A nanobody against archaeal adenosylmethionine decarboxylase

The starting design was a 123-residue nanobody set against a loop-rich face of an archaeal adenosylmethionine decarboxylase. All structures were predicted, and the changes in binding came from a computational assessment of those interfaces, not from experiment. Residues are numbered sequentially along each chain, without an antibody numbering scheme.

Target: MHIMVDYTGFFPTVDNAADWMINLMNRVIDESTALRVHSHIEEFDGATSPPGFAAVVLLDESHLTAHCYSQKGWLSIDCFTCGSTDTAAIITAMEAAIKAASPSLKLEKRHSENRFIIG

Starting design: QVQLVESGGGLVQAGGSLRLSCAASGFTLSIVVMGWYRQAPGKEREFVAAINWEDGDRYYADSVKGRFTISRDNAKNTVYLQMNSLKPEDTAVYYCAVGGYDYYRGGRYRVYWGQGTQVTVSS

This is the structural model for those sequences.
């Protein structure tokens, strides 16, 4: 299952929002049935890329990602999981925590797709 | 250092209006968003309104939609909250917040808070 979610109004009320995001992603995954293999985040201050961050958590055969354009207040989350892992539960936990840190968060688009299925 | 100066609080009758102002200063801050939060005695701080600094998009808590209007003056680094049709449940300390990139603090995203201004709505 692959779930993609786009938000606007992402204006977190925490310092070092990039660090906060990767810590949240790691915690949500560690509380799920998914196995975290690696995680990494890059924060951009606007010098060479627009301000924001790009985060990835590599799962056993899957991933969770988050991308932010801070000046637009845009946040995109992508979660792809295999097997019996509940992809929707991961997204629900992520959204609840993000909404708490950024009450202005507004869901713009959600899409779900089955992968490795031809046709 | 980034500083936030709030003004416009006070005592008002139910149904009345107040206008809050908050000016941000600090030449190293690239402002992304400004907003208002409030905290009533014995309650957690709650979101009221926010405005995206670049494009002016506005966000409101459901409890204030239609009654409060957030606006900005980018030239003065100032955000305003026009509060109409005030109710006793709007009584709280109102805090201004700014989020942005602070080059003096390593170019990382920071959130700064004002000292708060009291709004009291009597019945």
């Amino acid at each position: 299952m692959h779930i993609m979610v786009d938000y606007t109004g992402f204006f977190p009320t925490v310092d070092n929002a990039a660090d906060w995001m990767i810590n949240l992603m790691n915690r949500v995954i560690d509380e799920s049935t998914a196995l975290r293999v690696h995680s990494h985040i890059e924060e951009f201050d606007g010098a060479t890329s627009p301000p924001g961050f790009a985060a990835v958590v590599l799962l056993d055969e899957s991933h969770l990602t988050a991308h932010c354009y801070s000046q637009k207040g845009w946040l995109s989350i992508d979660c792809f999981t295999c097997g019996s892992t509940d992809t929707a539960a991961i997204i629900t936990a992520m959204e609840a925590a993000i909404k708490a840190a950024s009450p202005s968060l507004k869901l713009e688009k959600r899409h779900s797709e089955n992968r490795f299925i031809i046709g | 250092q980034v500083q936030l100066v709030e003004s416009g609080g006070g005592l008002v009758q139910a149904g009345g209006s107040l206008r809050l102002s908050c000016a941000a200063s600090g030449f190293t801050l690239s402002i992304v968003v400004m907003g208002w939060y409030r905290q009533a005695p014995g309650k957690e701080r709650e979101f009221v309104a926010a405005i995206n600094w670049e494009d002016g998009d506005r966000y409101y808590a459901d409890s204030v939609k239609g009654r409060f209007t957030i606006s900005r003056d980018n030239a003065k680094n100032t955000v305003y909250l026009q509060m109409n049709s005030l109710k006793p449940e709007d009584t709280a300390v109102y805090y201004c917040a700014v989020g942005g990139y602070d080059y003096y603090r390593g170019g990382r995203y920071r959130v700064y808070w004002g000292q708060g201004t009291q709004v009291t709505v009597s019945s």

The binder's Val32 and Val33 (CDR1) and Asn52 and Tyr59 (CDR2) surrounded target Phe11. Its framework residues Tyr37 and Trp113 met target Thr13, while Phe47 lay against target Pro103 and Ser104. CDR3 followed the target's Thr13–Asn16 loop and reached across to its Glu43, Pro51 and Ser70. Every swap was made in the binder and compared with the baseline, the best design up to that point.

Round 1. Tyr101Asn/Arg110His altered CDR3. Tyr101 had rested on target Pro51 and Ser70, hydrogen-bonding to Ser70 and the Gly52 backbone, and Arg110 had lain against target Asp15. In the computational screen, the pair was predicted to weaken binding. His110 kept the Asp15 contact, but Asn101 only grazed the target, perhaps being too small and polar to cover the proline ring.

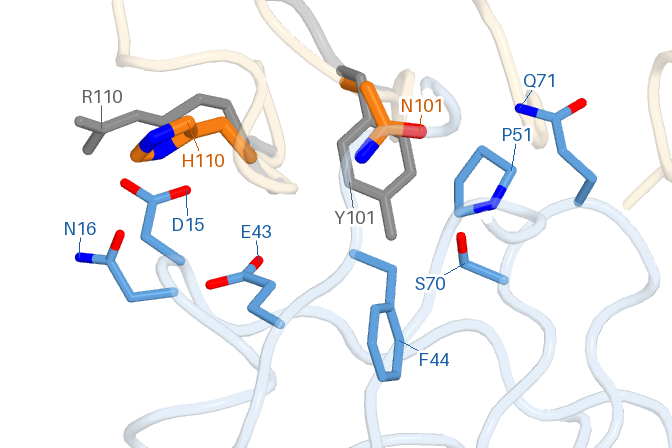
Tyr101Asn/Arg110His near target Asp15, Pro51 and Ser70, with old side chains gray, new ones orange and target residues blue. Dashes in these pictures mark polar contacts in a single prediction; the text counts only contacts that most of the models share.

Round 2. Tyr59His/Gly107His replaced a tyrosine spanning target Gly9, Phe11 and Ser104, and a CDR3 glycine that skirted target Asp45. Scored against the baseline, the variant's predicted binding was judged far worse. His107 gained a hydrogen bond to Asp45, but His59 reached only Phe11, and binder Val32 lost its contact with that ring. Thinner coverage around Phe11 was a plausible cause.

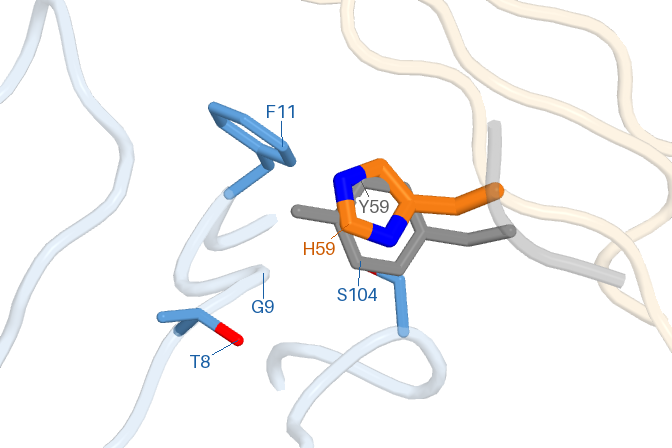
Tyr59His beside target Thr8, Gly9, Phe11 and Ser104.

Round 3. Glu54Tyr/Val111Ala changed a CDR2 glutamate at the fringe of target Gln71 and Lys72, and a CDR3 valine lying on target Thr13 and Val14. Introducing the pair decreased the modelled affinity. Tyr54 settled against Gln71 and Lys72, while Ala111 kept its backbone hydrogen bond to target Asp15 but fell short of Val14. The lost nonpolar contact may have outweighed the new one.

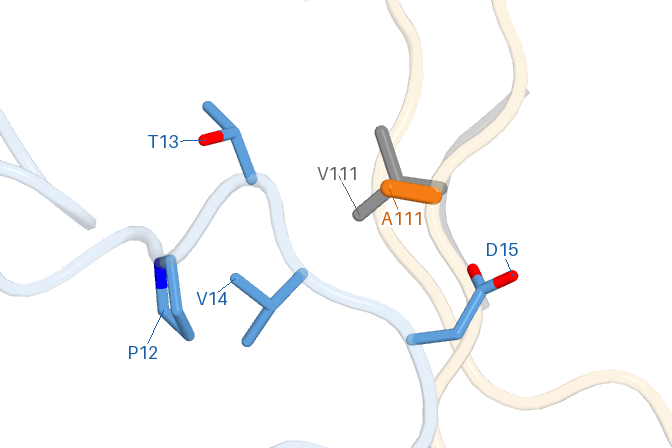
Val111Ala along target Pro12, Thr13, Val14 and Asp15.

Round 4. Asn52Glu lengthened and charged a residue that had touched target Phe11 and hydrogen-bonded to the target's Gln71 backbone. Predicted binding afterwards was about the same. Glu52 contacted both residues and hydrogen-bonded to Gln71, and binder Asp55 gained a salt bridge to target Lys72. The cost of drawing a charge out of water beside Phe11 may have offset those gains.

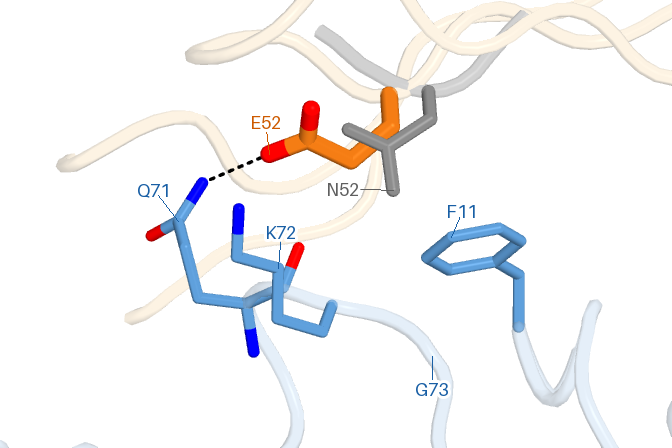
Asn52Glu among target Phe11, Gln71 and Lys72.

Round 5. Val32Pro/Tyr103Arg replaced a valine resting on target Phe11 and Gln71, and a CDR3 tyrosine that brushed target Asp45. With these swaps, the modelled interaction was severely undermined. Pro32 made no lasting contact and Arg103 stayed peripheral, although new polar contacts appeared elsewhere. Proline restricts the backbone and may have pulled this part of CDR1 away from Phe11.

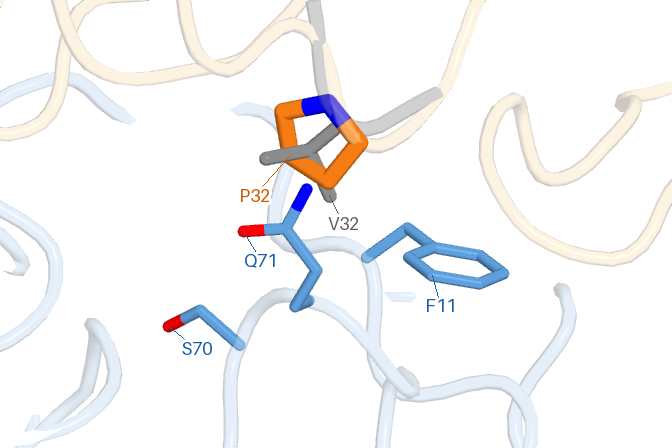
Val32Pro near target Phe11, Ser70 and Gln71.

Round 6. Val33Pro/Gly107Lys changed the other valine on target Phe11, along with the glycine near target Asp45. The screen predicted much weaker binding. No reliable pose emerged, so contacts could not explain the result. Proline, which lacks a backbone NH, might have disturbed the fold at the end of CDR1, but the lysine could not be excluded.

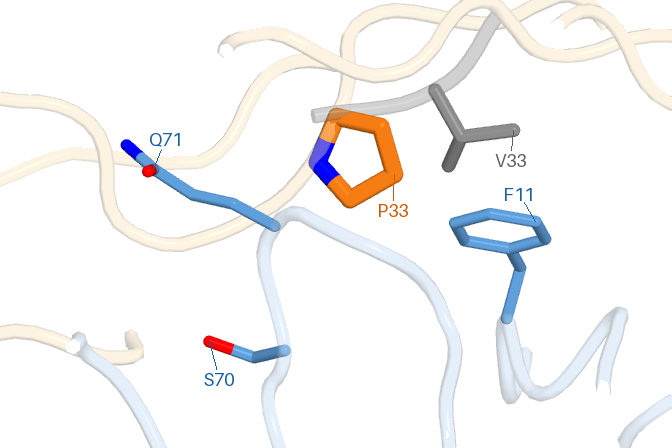
Val33Pro with target Phe11, Ser70 and Gln71.

Round 7. Arg108Gln neutralized a CDR3 residue that had lain against target Asn16 and formed salt bridges with target Asp19 and Glu43. Against the baseline, computed binding was judged roughly equivalent. Gln108 only skimmed all three. The bridges apparently contributed little, as often happens where water competes for the charges.

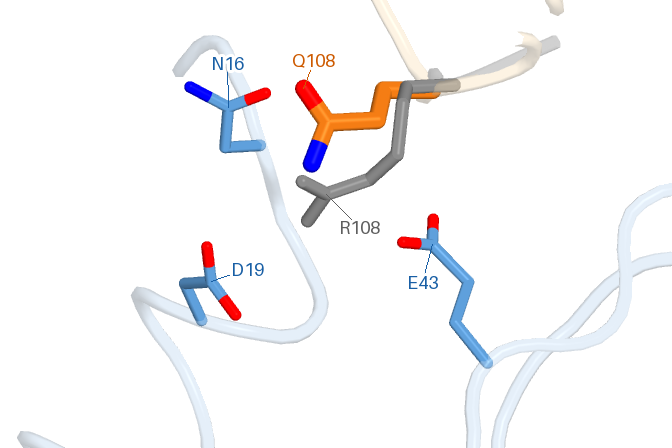
Arg108Gln facing target Asn16, Asp19 and Glu43.

Round 8. Asn52Gln added one methylene to the amide between target Phe11 and the target's Gln71 backbone. The swap increased the predicted affinity and became the baseline. Gln52 kept both interactions, and binder Asp55 again bridged to target Lys72. Since glutamate had also produced that bridge without a net gain, the advantage probably lay in combining extra reach with a neutral group able to donate a hydrogen bond.

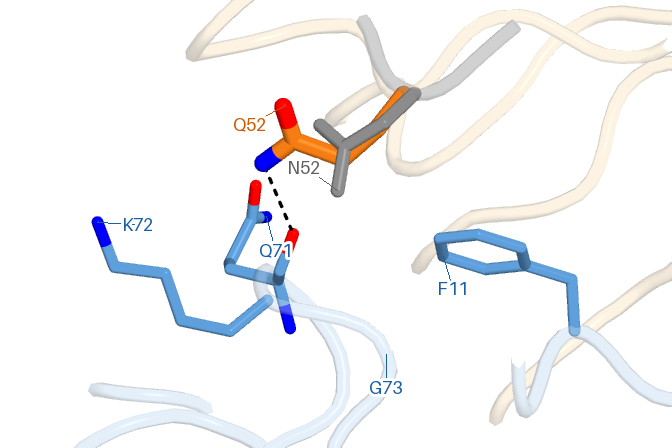
Asn52Gln among target Phe11, Gln71 and Lys72.

Round 9. Glu54Leu/Tyr101Asn replaced the glutamate bordering target Gln71 and the tyrosine on target Pro51 and Ser70. Binding after these swaps was computed to be weaker. Leu54 found no stable partner, and Asn101 again made only glancing contact. The repeat cast suspicion on asparagine, although it was never tried alone.

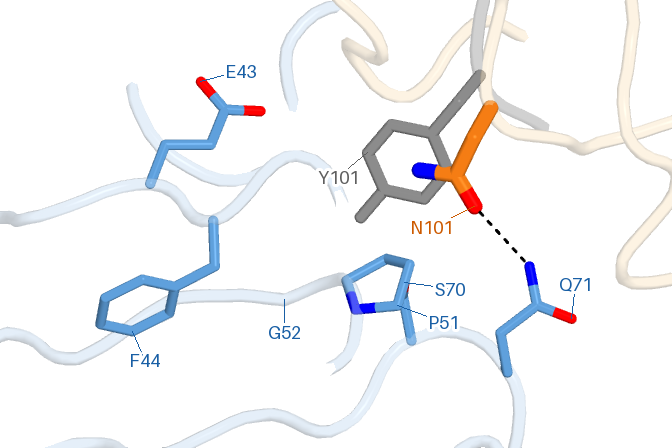
Tyr101Asn near target Pro51, Gly52 and Ser70.

Round 10. Tyr101His/Arg108Trp changed the same tyrosine and the arginine paired with target Asp19 and Glu43. The two swaps greatly undermined the predicted interaction. His101 retained the Pro51 contact and Ser70 hydrogen bond, Trp108 lay on Glu43, and binder Arg110 lost a salt bridge to target Asp15. As glutamine had been tolerated at 108, tryptophan's bulk or histidine's polarity seemed likelier causes than the missing charge, but the contacts did not explain so large a drop.

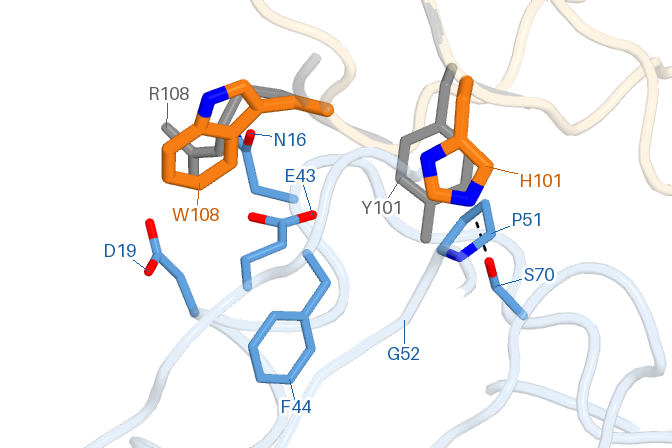
Tyr101His/Arg108Trp near target Asp19, Glu43, Pro51 and Ser70.

Round 11. Val33Ala/Arg110Lys trimmed a valine on target Phe11 and exchanged an arginine salt-bridged to target Asp15. In the screen, the pair was predicted to strengthen binding, and both swaps were carried forward. Ala33 still touched Phe11, while Lys110 lay against Asp15 and hydrogen-bonded to target Asn16. The binder's Tyr59 and Tyr109 gained hydrogen bonds to the target backbone at Gly9 and Pro12, respectively. The smaller side chains may have allowed closer seating, though neither could be credited alone.

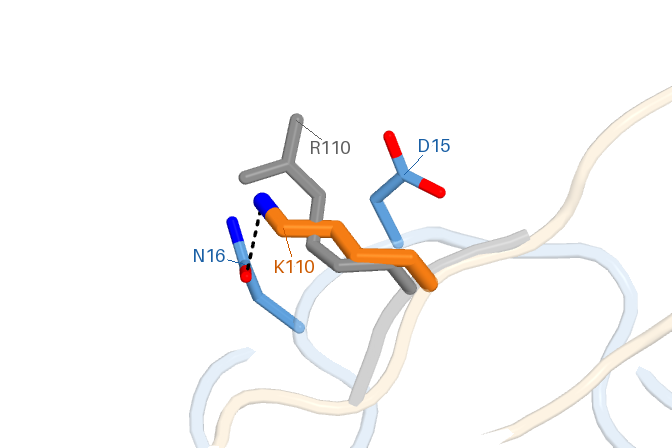
Arg110Lys beside target Asp15 and Asn16.

Round 12. Gly99Phe/Tyr101Leu altered a CDR3 glycine with no persistent target contact and the tyrosine on target Pro51 and Ser70. The variant's modelled binding was judged better than the baseline's, and it took over that role. Phe99 lay across target Phe11, Pro12 and Thr13, while Leu101 kept the Pro51 contact without the Ser70 hydrogen bond. Binder Glu54 gained a salt bridge to target Lys72. The new ring plausibly filled vacant space, and leucine may have supplied the nonpolar cover that Pro51 needed, but their effects were not separated.

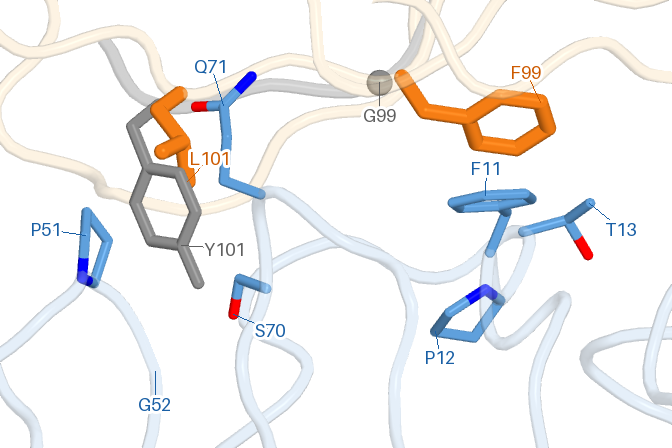
Gly99Phe/Tyr101Leu against target Phe11, Pro12, Thr13 and Pro51.

Round 13. Tyr59Leu/Tyr109Arg replaced two tyrosines. Tyr59 now spanned target Thr8, Gly9, Phe11, Ser104 and Lys106, hydrogen-bonding to the first two. Tyr109 covered target Pro12, Val14 and Ala17, with hydrogen bonds to the Pro12 and Asn16 backbones. Introducing these swaps sharply decreased the expected affinity. Leu59 kept only Phe11 and Lys106, and Arg109 lay against Pro12 and target Ser70, hydrogen-bonding to the latter. Neither seemed able to reproduce tyrosine's broad face and well-placed hydroxyl.

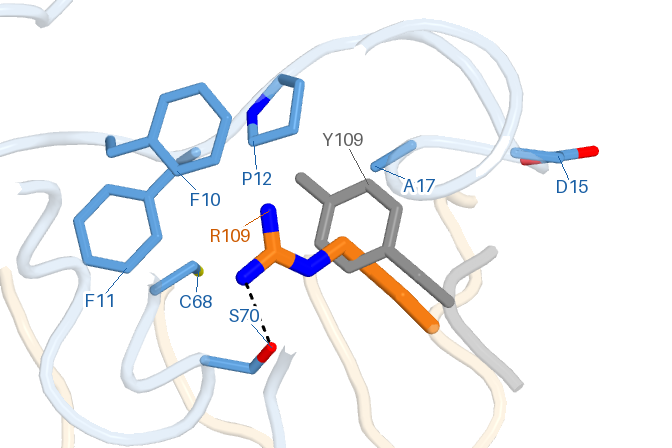
Tyr109Arg near target Pro12, Ala17 and Ser70.

Round 14. Asp55Glu/Gly107Asn lengthened an acid paired with target Lys72 and replaced the glycine now skirting target Asn16. Predicted binding afterwards was essentially the same, and the baseline stood. Asn107 hydrogen-bonded to the target's Asp45 backbone, while both binder salt bridges to Lys72 disappeared. Either the changes cancelled or these peripheral contacts mattered little.

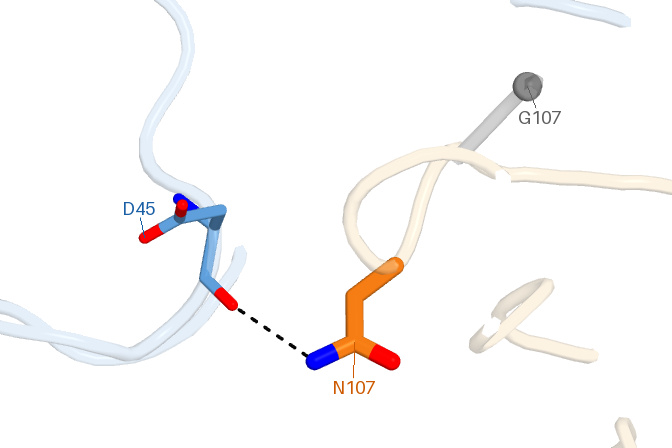
Gly107Asn near target Asp45, with the old binder laid onto the new pose.

Round 15. Glu54Arg/Tyr109Phe reversed a charge paired with target Lys72 and removed the hydroxyl bonded to the target's Pro12 backbone. With this pair, the computed interaction was undermined. Arg54 put a positive charge beside Lys72. Phe109 stayed on Pro12 but traded target Val14 and Ala17 for Phe10 and Ser70, and the backbone bonds to target Asp15 and Asn16 were lost. Both repulsion and a loosened CDR3 may have contributed.

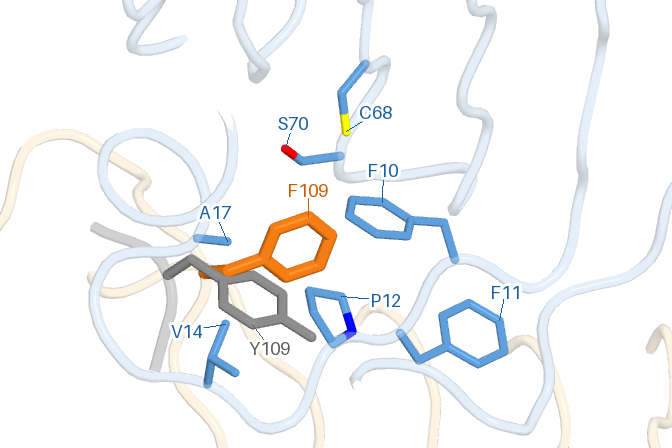
Tyr109Phe among target Phe10, Pro12, Val14, Ala17 and Ser70.

The best design was that of round 12, carrying Val33Ala/Asn52Gln/Gly99Phe/Tyr101Leu/Arg110Lys. Its interface was modelled with confidence, and it was predicted to bind far better than the start.

Final design: QVQLVESGGGLVQAGGSLRLSCAASGFTLSIVAMGWYRQAPGKEREFVAAIQWEDGDRYYADSVKGRFTISRDNAKNTVYLQMNSLKPEDTAVYYCAVFGLDYYRGGRYKVYWGQGTQVTVSS

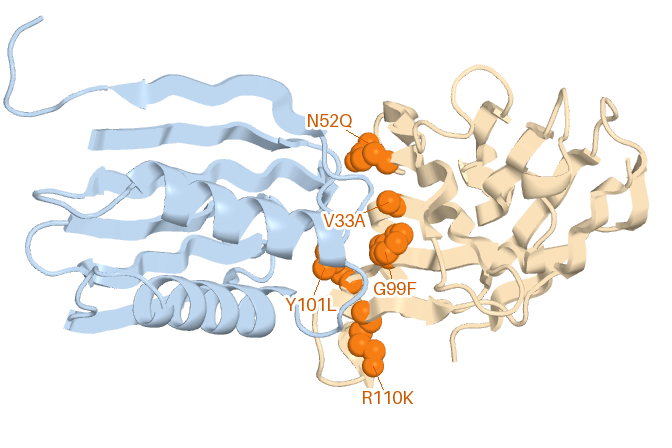
The whole final complex, with the target pale blue, the binder pale orange and side chains that differ from the start as orange spheres.

The predictions favored a binder that closely enclosed the target's Phe11–Thr13 stretch, using valine at 32, alanine at 33, a long neutral amide at 52 and phenylalanine at 99, with framework Tyr37 and Trp113 on Thr13. They favored tyrosines at binder positions 59 and 109, which combined packing with hydrogen bonds to the target backbone, and valine at 111. Leucine at binder position 101 suited target Pro51, and lysine at 110 suited target Asp15. The salt bridges from binder positions 55 and 108 appeared dispensable. The predictions argued against proline at binder positions 32 or 33, asparagine or histidine at 101, replacing either anchoring tyrosine, and a positive charge beside target Lys72, although each of these warnings rested on paired swaps.